The surface that this binder covered on 7,8-dihydroneopterin aldolase consisted mostly of strands and their adjoining loops, with hydrophobic side chains lying among several arginines and an aspartate. The binder was a helical miniprotein of 68 residues. All structures, and all verdicts on whether a mutation strengthened, weakened or maintained binding, came from computation rather than measurement.

Target sequence: MAGNLSVKLPALWNCADLMTDRDSAQPPDQICLHGLRMVGIVGVLPEERVRAQPLQIDLDLSVDLVAAGSSDALTDTVDYGAICDALDETVRTAQPELLERLAAQLAAAVFSVDPRIDGLQISVAKLRPPVPHDLASSGVTITRRRSA

Starting binder: SDERRLAREKELFLFIYDLIKSGRLEVDDETLDYAEELKENLDGITDLEEFLAKAEKLEEMVNEDMQR

Here is the predicted structure of the unmutated complex.
């Protein structure tokens, strides 16, 4: 027990070790939506509470794509237009102070679109960070699995 | 640098412009007209502070329209 505390570096750098579940022995298939841009209210600064700002969302969905790849049937895959609609609606209505909170709310909305989504990684970024630096973007990335 | 900042701000304007033109961002006719004029003059604006003032005006108009 005591001998395993300080030798985790190889495991932390090896994605295969982090995916030790036998059901995930192979890397999961993904649907990728990158560069979704919109305007929204998010942030703690007074100006951020009253002015929509440019945001970008990048999203990777873990979804089994074998059936769609075999059938060529649209009903066998996730409708990414519906995903984009859910993301947009959440940004328009939630308006939280923290990007971390927005990311969590977006993840929940995405899971509600289609039960075949097993997991996701989502990035939400401000494209005009409100800082006095030449910073192109600032954001958060979260990873979530479908619960229960 | 001002040159990098200006280029980035113009790209952000173009994305806002595309949202307006596609109907994803609903705005009044005055706001649309202002956005189209800024688009027409975009390449001719080489001063960062001049562009920031015009972009800020557009953003104020958009935010007023969104609050209706």
């Amino acid at each position: 027990m005591a001998g395993n505390l300080s030798v985790k570096l190889p495991a932390l750098w090896n994605c295969a070790d982090l995916m030790t579940d036998r059901d995930s022995a192979q890397p999961p298939d993904q649907i990728c939506l990158h560069g979704l841009r919109m305007v929204g209210i998010v942030g703690v600064l007074p100006e951020e509470r009253v002015r929509a700002q440019p945001l970008q969302i990048d999203l990777d969905l873990s979804v089994d794509l074998v059936a769609a790849g075999s059938s060529d049937a649209l009903t066998d895959t996730v409708d990414y237009g519906a995903i984009c609609d859910a993301l947009d609606e959440t940004v328009r209505t939630a308006q939280p102070e923290l990007l971390e909170r927005l990311a969590a709310q977006l993840a929940a909305a995405v899971f509600s679109v289609d039960p075949r989504i097993d997991g996701l990684q989502i990035s939400v970024a401000k494209l005009r960070p409100p800082v006095p630096h030449d910073l192109a973007s600032s954001g958060v990335t979260i990873t979530r699995r479908r619960s229960a | 640098s001002d040159e990098r900042r200006l280029a980035r701000e113009k790209e952000l304007f173009l994305f806002i412009y595309d949202l307006i033109k596609s109907g994803r961002l609903e705005v009044d006719d005055e706001t649309l007209d202002y956005a189209e004029e800024l688009k027409e003059n975009l390449d001719g604006i080489t001063d960062l502070e001049e562009f920031l003032a015009k972009a800020e005006k557009l953003e104020e108009m958009v935010n007023e329209d969104m609050q209706r």

In the starting model, the binder's first helix laid L12, F15 and L19 across a patch formed by target residues R37, M38, P54, L127 and R128. From the same helix, R4 and R8 made salt bridges to the target's D134, and E9 made one to its R128. The binder's third helix met target residues R51, A52 and R128, while L25, in a binder loop, rested on the target's V39.

Each trial made one mutation in the reference, meaning the best binder so far. The starting design was the first reference.

## Trial 1: L12G

With L12G in its first helix, the binder was predicted to bind worse. The leucine had rested against the target's L127 and R128, whereas the glycine variant could not be placed on the target with confidence. Glycine removes the side chain and also tends to destabilize helices, so either effect may have contributed. The leucine stayed.

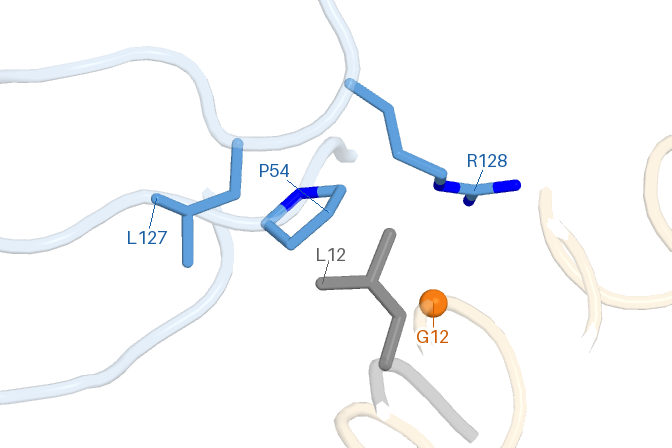
L12G beside target residues P54, L127 and R128, with old side chains gray, new ones orange and target residues blue in these close-ups. These views use one predicted model apiece and draw its polar contacts as dashes; only those that persist from model to model count as bonds in the text.

## Trial 2: E9Q

E9Q, also in the first helix, was predicted to be harmless. The glutamate's salt bridge to the target's R128 gave way to simple packing between the glutamine and that arginine, and other contacts came and went around the interface. This particular charge pair seemed dispensable, but without an overall gain the mutation was not kept.

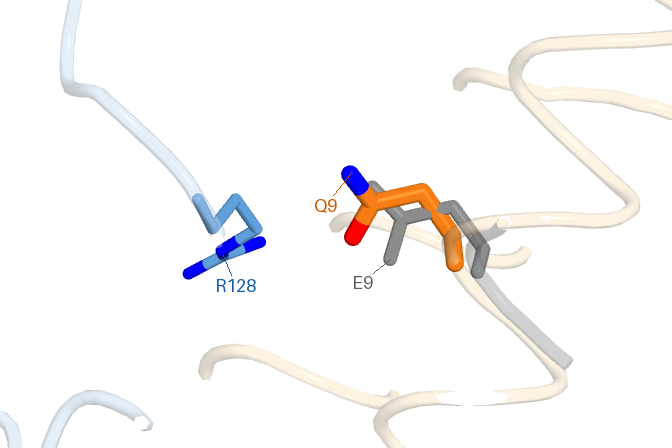
E9Q next to the target's R128.

## Trial 3: I16L

The modelled interface held steady under I16L, further along the first helix. Isoleucine and leucine both only grazed the target's V39, and the binder's N63 moved its hydrogen bond from the backbone of target A52 to that of V50. Exchanging similar side chains at such a light contact apparently mattered little, and the reference was unchanged.

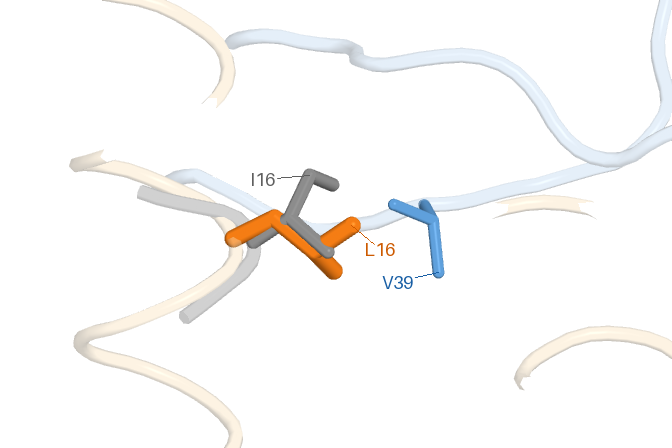
I16L and the target's V39.

## Trial 4: E56L

E56L, in the third helix, was predicted to be very helpful. The glutamate had hardly reached the target's R51, but the leucine lay against both R51 and R128. The binder's E9 and L52 also gained packing with R128, and its I16 with the target's V39, although some contacts with target M38 and A52 were lost.

Glutamate might seem the natural partner for two arginines. However, arginine also offers a hydrocarbon stalk and a flat face, and covering these with leucine was probably worth more than a charge that had formed no salt bridge. This variant became the reference.

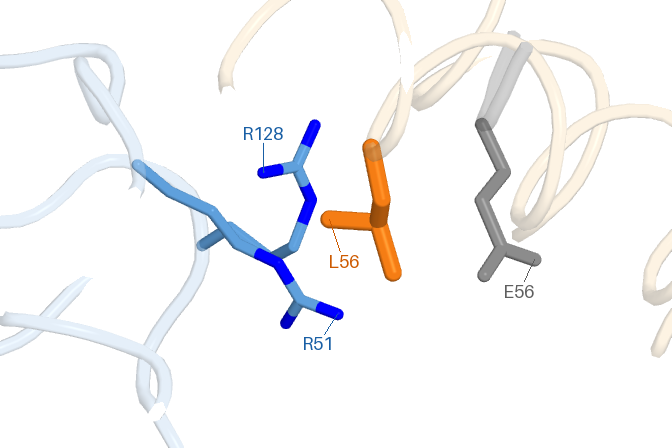
E56L with target residues R51 and R128.

## Trial 5: E59N

The modelled interface deteriorated sharply with E59N, one turn further along the third helix. In the reference, E59 formed a salt bridge to the target's R128, leaned on its A52 and shared a backbone-to-backbone hydrogen bond with that alanine. Asparagine merely brushed the target's R51 and R128. Being shorter and uncharged, it presumably could not hold this arrangement together, and it was discarded.

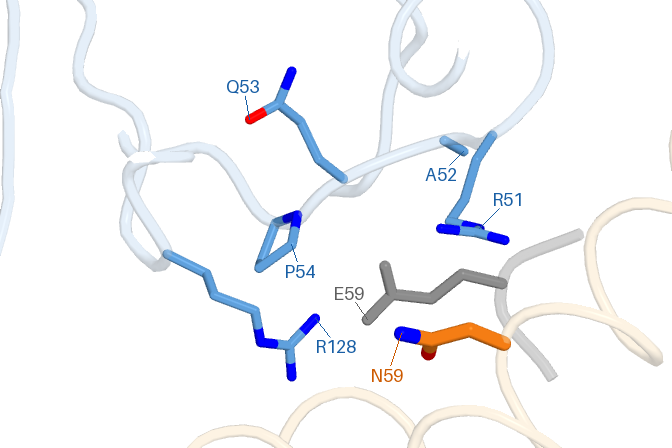
E59N among target residues R51, A52, Q53, P54 and R128.

## Trial 6: L12F

Enlarging a first-helix side chain with L12F gave a binder predicted to bind far worse. In the current reference, the leucine touched the target's P54 and L127. Phenylalanine reached V39, R51, Q53, P54 and R128, but the binder shifted on the target, and its E9 and E59 formed new salt bridges to R51. The ring may have been too bulky for the original fit, so its wider reach was no sign of a better interface. Leucine was retained.

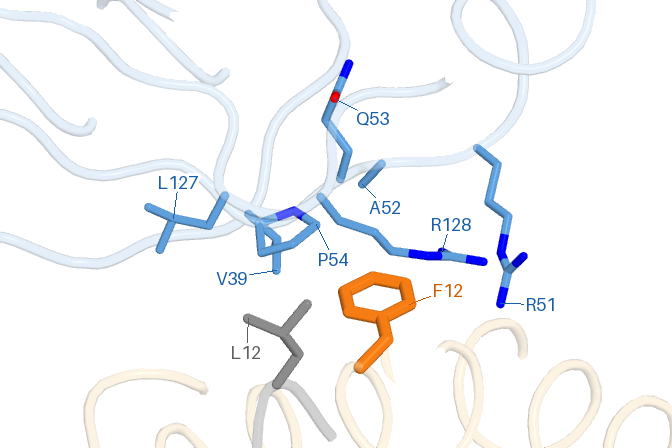
L12F with target residues including V39, R51, Q53, P54, L127 and R128.

## Trial 7: E60V

Predicted binding was about the same after E60V in the third helix. Valine gave up the salt bridge to the target's R51 but still lay against that residue, and the binder's E59 gained contact with it too. Packing alone appeared to be enough at position 60. The mutation was not carried forward.

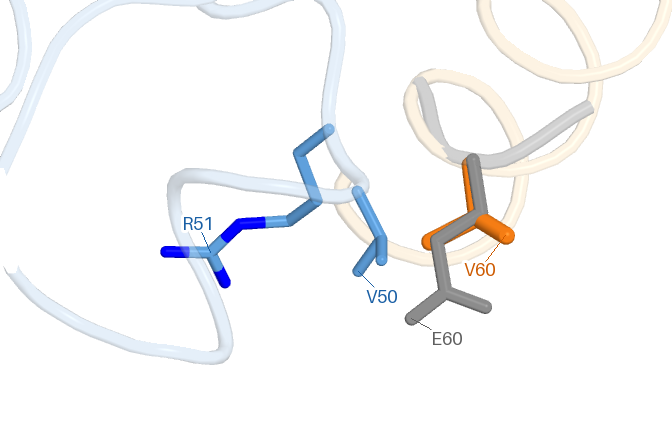
E60V beside the target's V50 and R51.

## Trial 8: V62I

The third-helix mutation V62I was predicted to be harmless. Both side chains sat against the target's A52, and no other contacts changed. There seemed to be room for isoleucine's extra carbon but nothing new for it to touch, so the reference kept its valine.

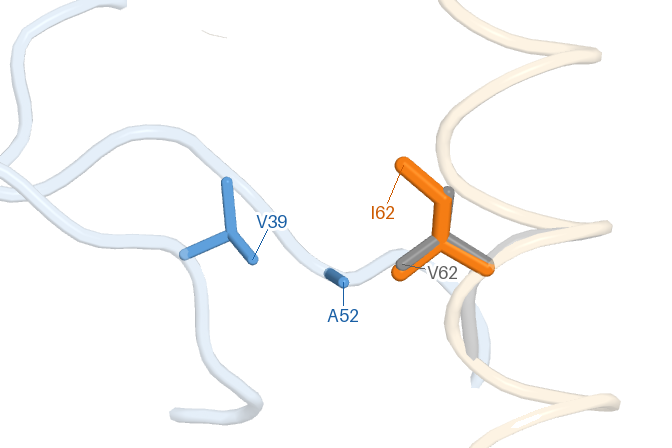
V62I near target residues V39 and A52.

## Trial 9: E59Q

E59Q, in the third helix, was predicted to be very harmful. Glutamine preserved the backbone-to-backbone hydrogen bond with the target's A52 and added another bond to that backbone. Its link to the target's R128, however, was a hydrogen bond in place of a salt bridge. Its packing on A52 was gone, as was that of the binder's L52 on R128.

Because glutamine is nearly the same size as glutamate, this result points to the negative charge as the important feature. The glutamate stayed.

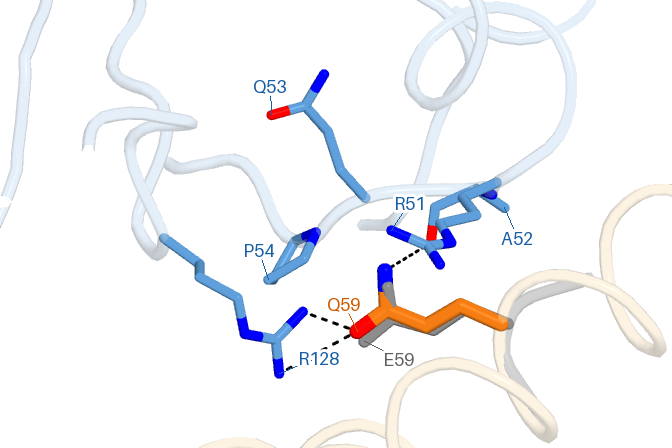
E59Q with the target's R51, A52, Q53, P54 and R128.

## Trial 10: L52Y

A binder carrying L52Y in the third helix was predicted to bind much worse. Tyrosine lay against the target's R128 just as leucine had, so the contacts did not explain the drop. The larger, more polar ring may have fitted poorly there, and it was not adopted.

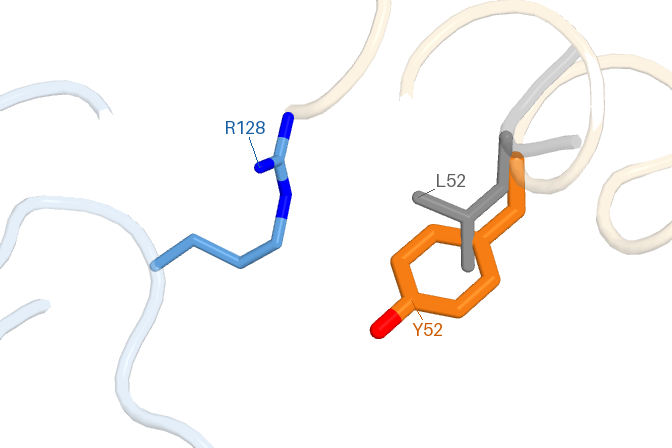
L52Y next to the target's R128.

## Trial 11: K54L

The modelled interface deteriorated with K54L, another third-helix mutation. Neither lysine nor leucine made a consistent contact with the target, which left the cause unclear. An effect on the binder's own structure was one possibility. The reference kept its lysine.

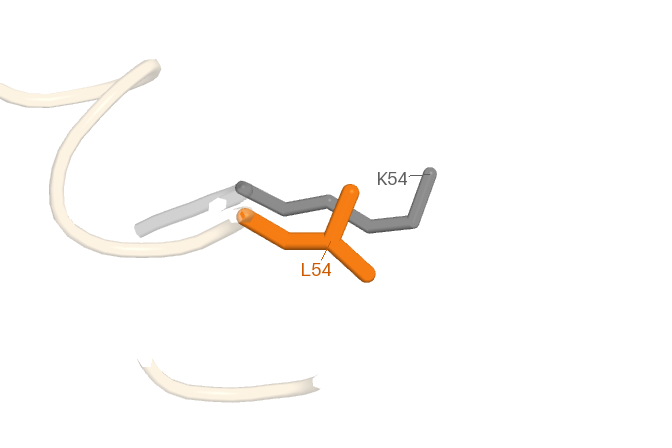
K54L on the binder, with no target residue close enough to be drawn.

## Trial 12: M66W

M66W, near the end of the third helix, was predicted to be helpful. Methionine had only skimmed the target's V39, A52 and R92, while tryptophan settled onto those residues as well as G40 and I41. Small residues such as glycine and alanine can leave space for a broad, flat ring, which probably explains the fit.

The binder's R8 lost its packing with target A136, and its N63 with target R51, but the gain apparently outweighed this. M66W joined E56L in the reference.

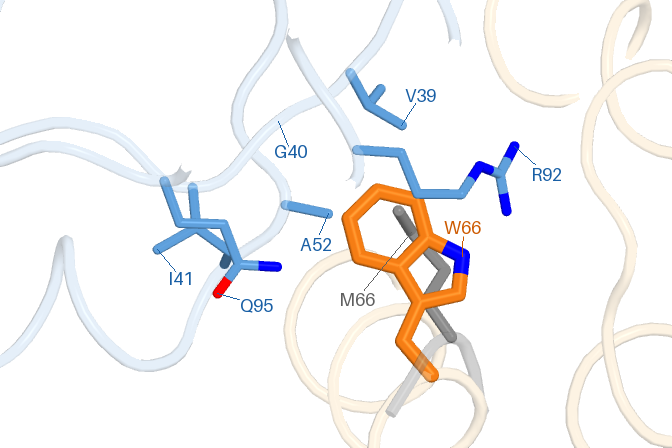
M66W with target residues V39, G40, I41, A52, R92 and Q95.

## Trial 13: E60V

Tried again on the reference that now carried W66, E60V was once more predicted to be harmless. Packing against the target's R51 replaced the salt bridge to it, and the binder's R8 picked up contacts with target A136 and the backbone of L127. The same result in two backgrounds suggested that position 60 did not need a charge. The reference was left as it was.

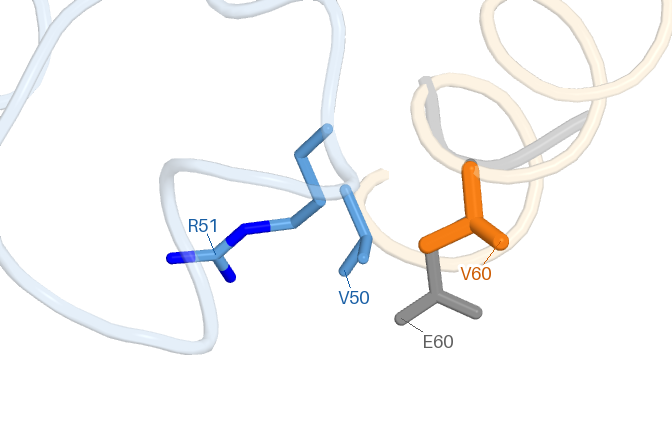
E60V and the neighbouring target residues V50 and R51.

## Trial 14: L12N

The modelled interface improved with L12N in the first helix. Asparagine kept the contact with the target's P54 and let go of L127. Meanwhile, the backbone of the binder's S1 gained a hydrogen bond to target D134, and the binder's R8 returned to target A136.

Since glycine and phenylalanine had both fared poorly here, a moderate size may have mattered more than hydrophobicity. Asparagine perhaps filled enough space while letting the start of the helix sit more snugly. L12N was added to the reference.

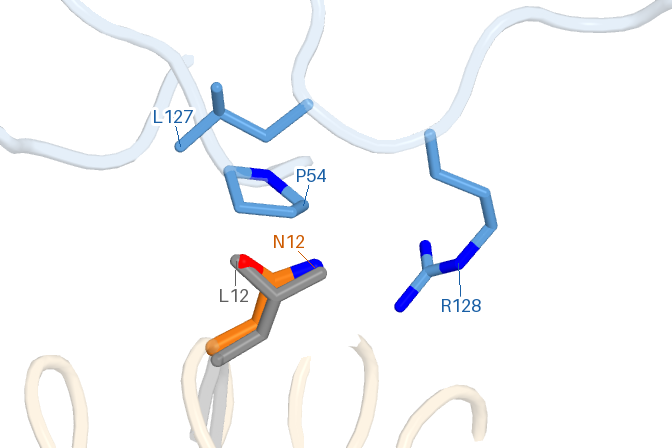
L12N beside the target's P54, L127 and R128.

## Trial 15: E59R

Reversing a third-helix charge with E59R was predicted to be very harmful. The glutamate had touched the target's R51 and A52, bonded to the A52 backbone and paired with R128. With arginine, no reliable binding position emerged. Repulsion from the target's R51 and R128 was a likely cause, consistent with the heavy cost of both neutral replacements. E59 remained in place.

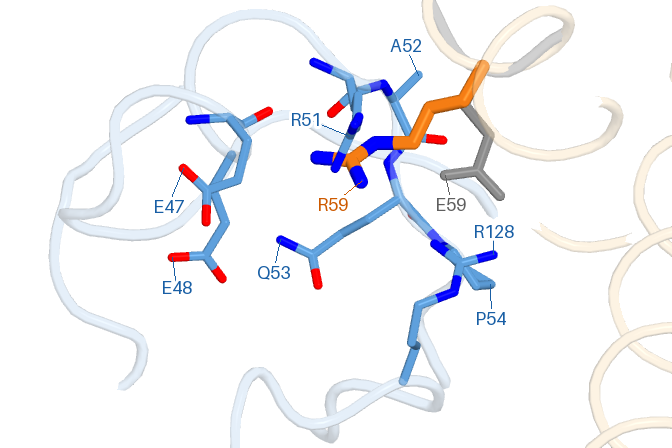
E59R laid onto the earlier design's pose, with target residues including E47, E48, R51, A52 and R128.

## Trial 16: R8I

With R8I in the first helix, the binder was predicted to bind worse. Arginine had formed a salt bridge to the target's D134 and rested on A136, whereas isoleucine made only glancing contact with the target's L127. A branched, nonpolar side chain apparently offered little to replace those interactions, and the mutation was dropped.

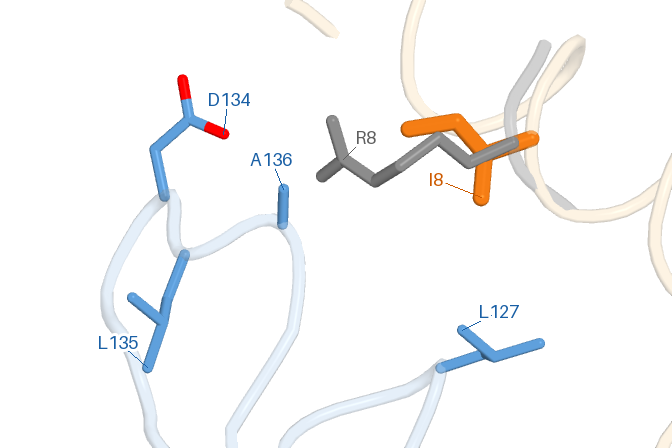
R8I near target residues L127, D134, L135 and A136.

## Trial 17: R8N

R8N, at the same position, left predicted binding essentially unchanged. Asparagine also gave up the contacts with the target's D134 and A136, but it formed a hydrogen bond to the backbone of L127. The isoleucine side chain could not do that, which suggests that position 8 benefited from a polar interaction but could use different partners. The reference kept its arginine.

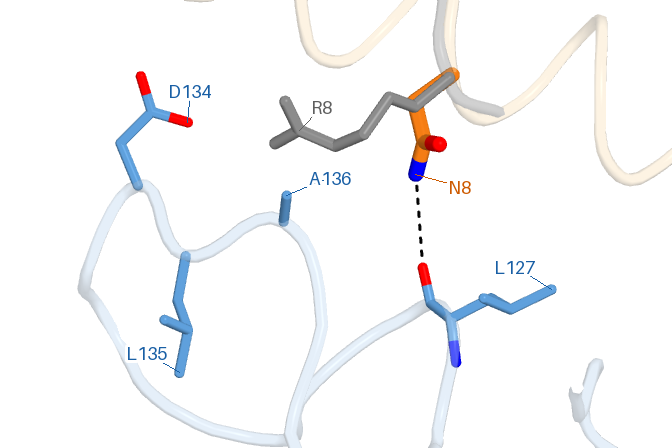
R8N with the target's L127, D134, L135 and A136.

## Trial 18: L25M

L25M, in the loop after the first helix, was predicted to be harmless. Methionine rested on the target's V39 as leucine had, with no changes elsewhere. Either hydrophobic side chain seemed able to cover this valine, and the mutation was not kept.

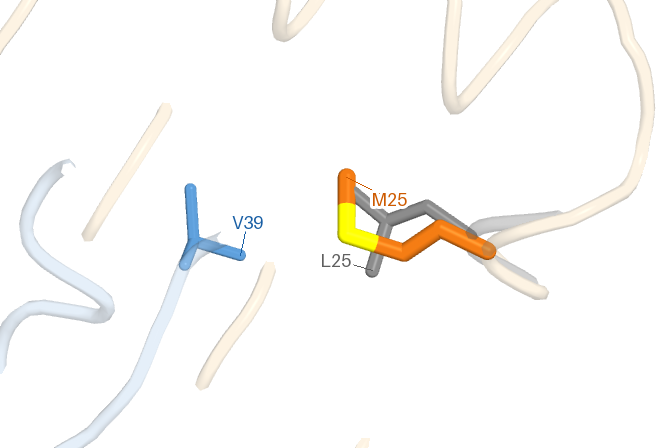
L25M beside the target's V39.

## The final design

The best design overall was the reference established in trial 14, carrying L12N, E56L and M66W. It was predicted to bind far better than the starting binder, and its interface was modelled with confidence.

Final binder: SDERRLAREKENFLFIYDLIKSGRLEVDDETLDYAEELKENLDGITDLEEFLAKALKLEEMVNEDWQR

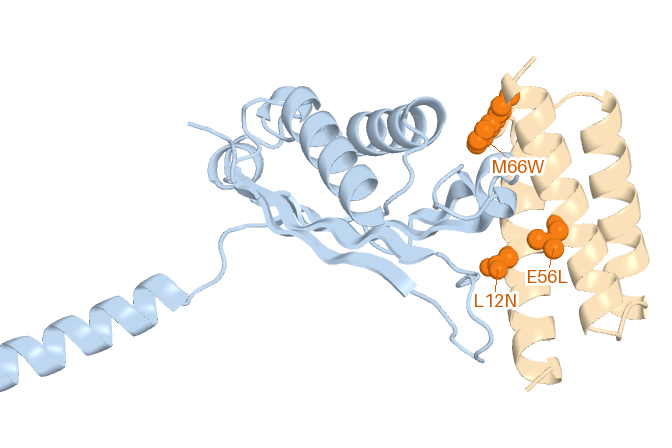
The whole final complex, with the target pale blue, the binder pale orange and the side chains that differ from the start as orange spheres.

## What this target wants from a binder

The predictions favored a combination of charge and hydrophobic packing around the target's R51 and R128. Glutamate at binder position 59 paired with R128 and lay against the target's A52, and asparagine, glutamine and arginine were all very poor substitutes. Nearby, leucine was strongly preferred over glutamate at position 56 and over tyrosine at position 52. Salt bridges were not equally valuable, since those from binder positions 9 and 60 could each be exchanged for packing at no clear predicted cost.

Over the target's V39, G40 and A52, the models favored the broad ring of tryptophan at binder position 66. Against the target's P54, they preferred a medium-sized side chain at position 12, with asparagine the best of those tried. Position 8 did best with a polar group that could reach the target's D134 or the backbone of its L127. The binder's F15 covered target R37, M38, P54 and L127 in both the starting and final designs, although its importance was never tested. Binder positions 16, 25 and 62 tolerated conservative hydrophobic swaps.

The predictions argued most strongly against removing the negative charge at binder position 59 or placing a bulky ring at 12 or 52. They also disfavored glycine at 12, isoleucine at 8 and leucine in place of the binder's K54, even though that lysine made no steady contact with the target.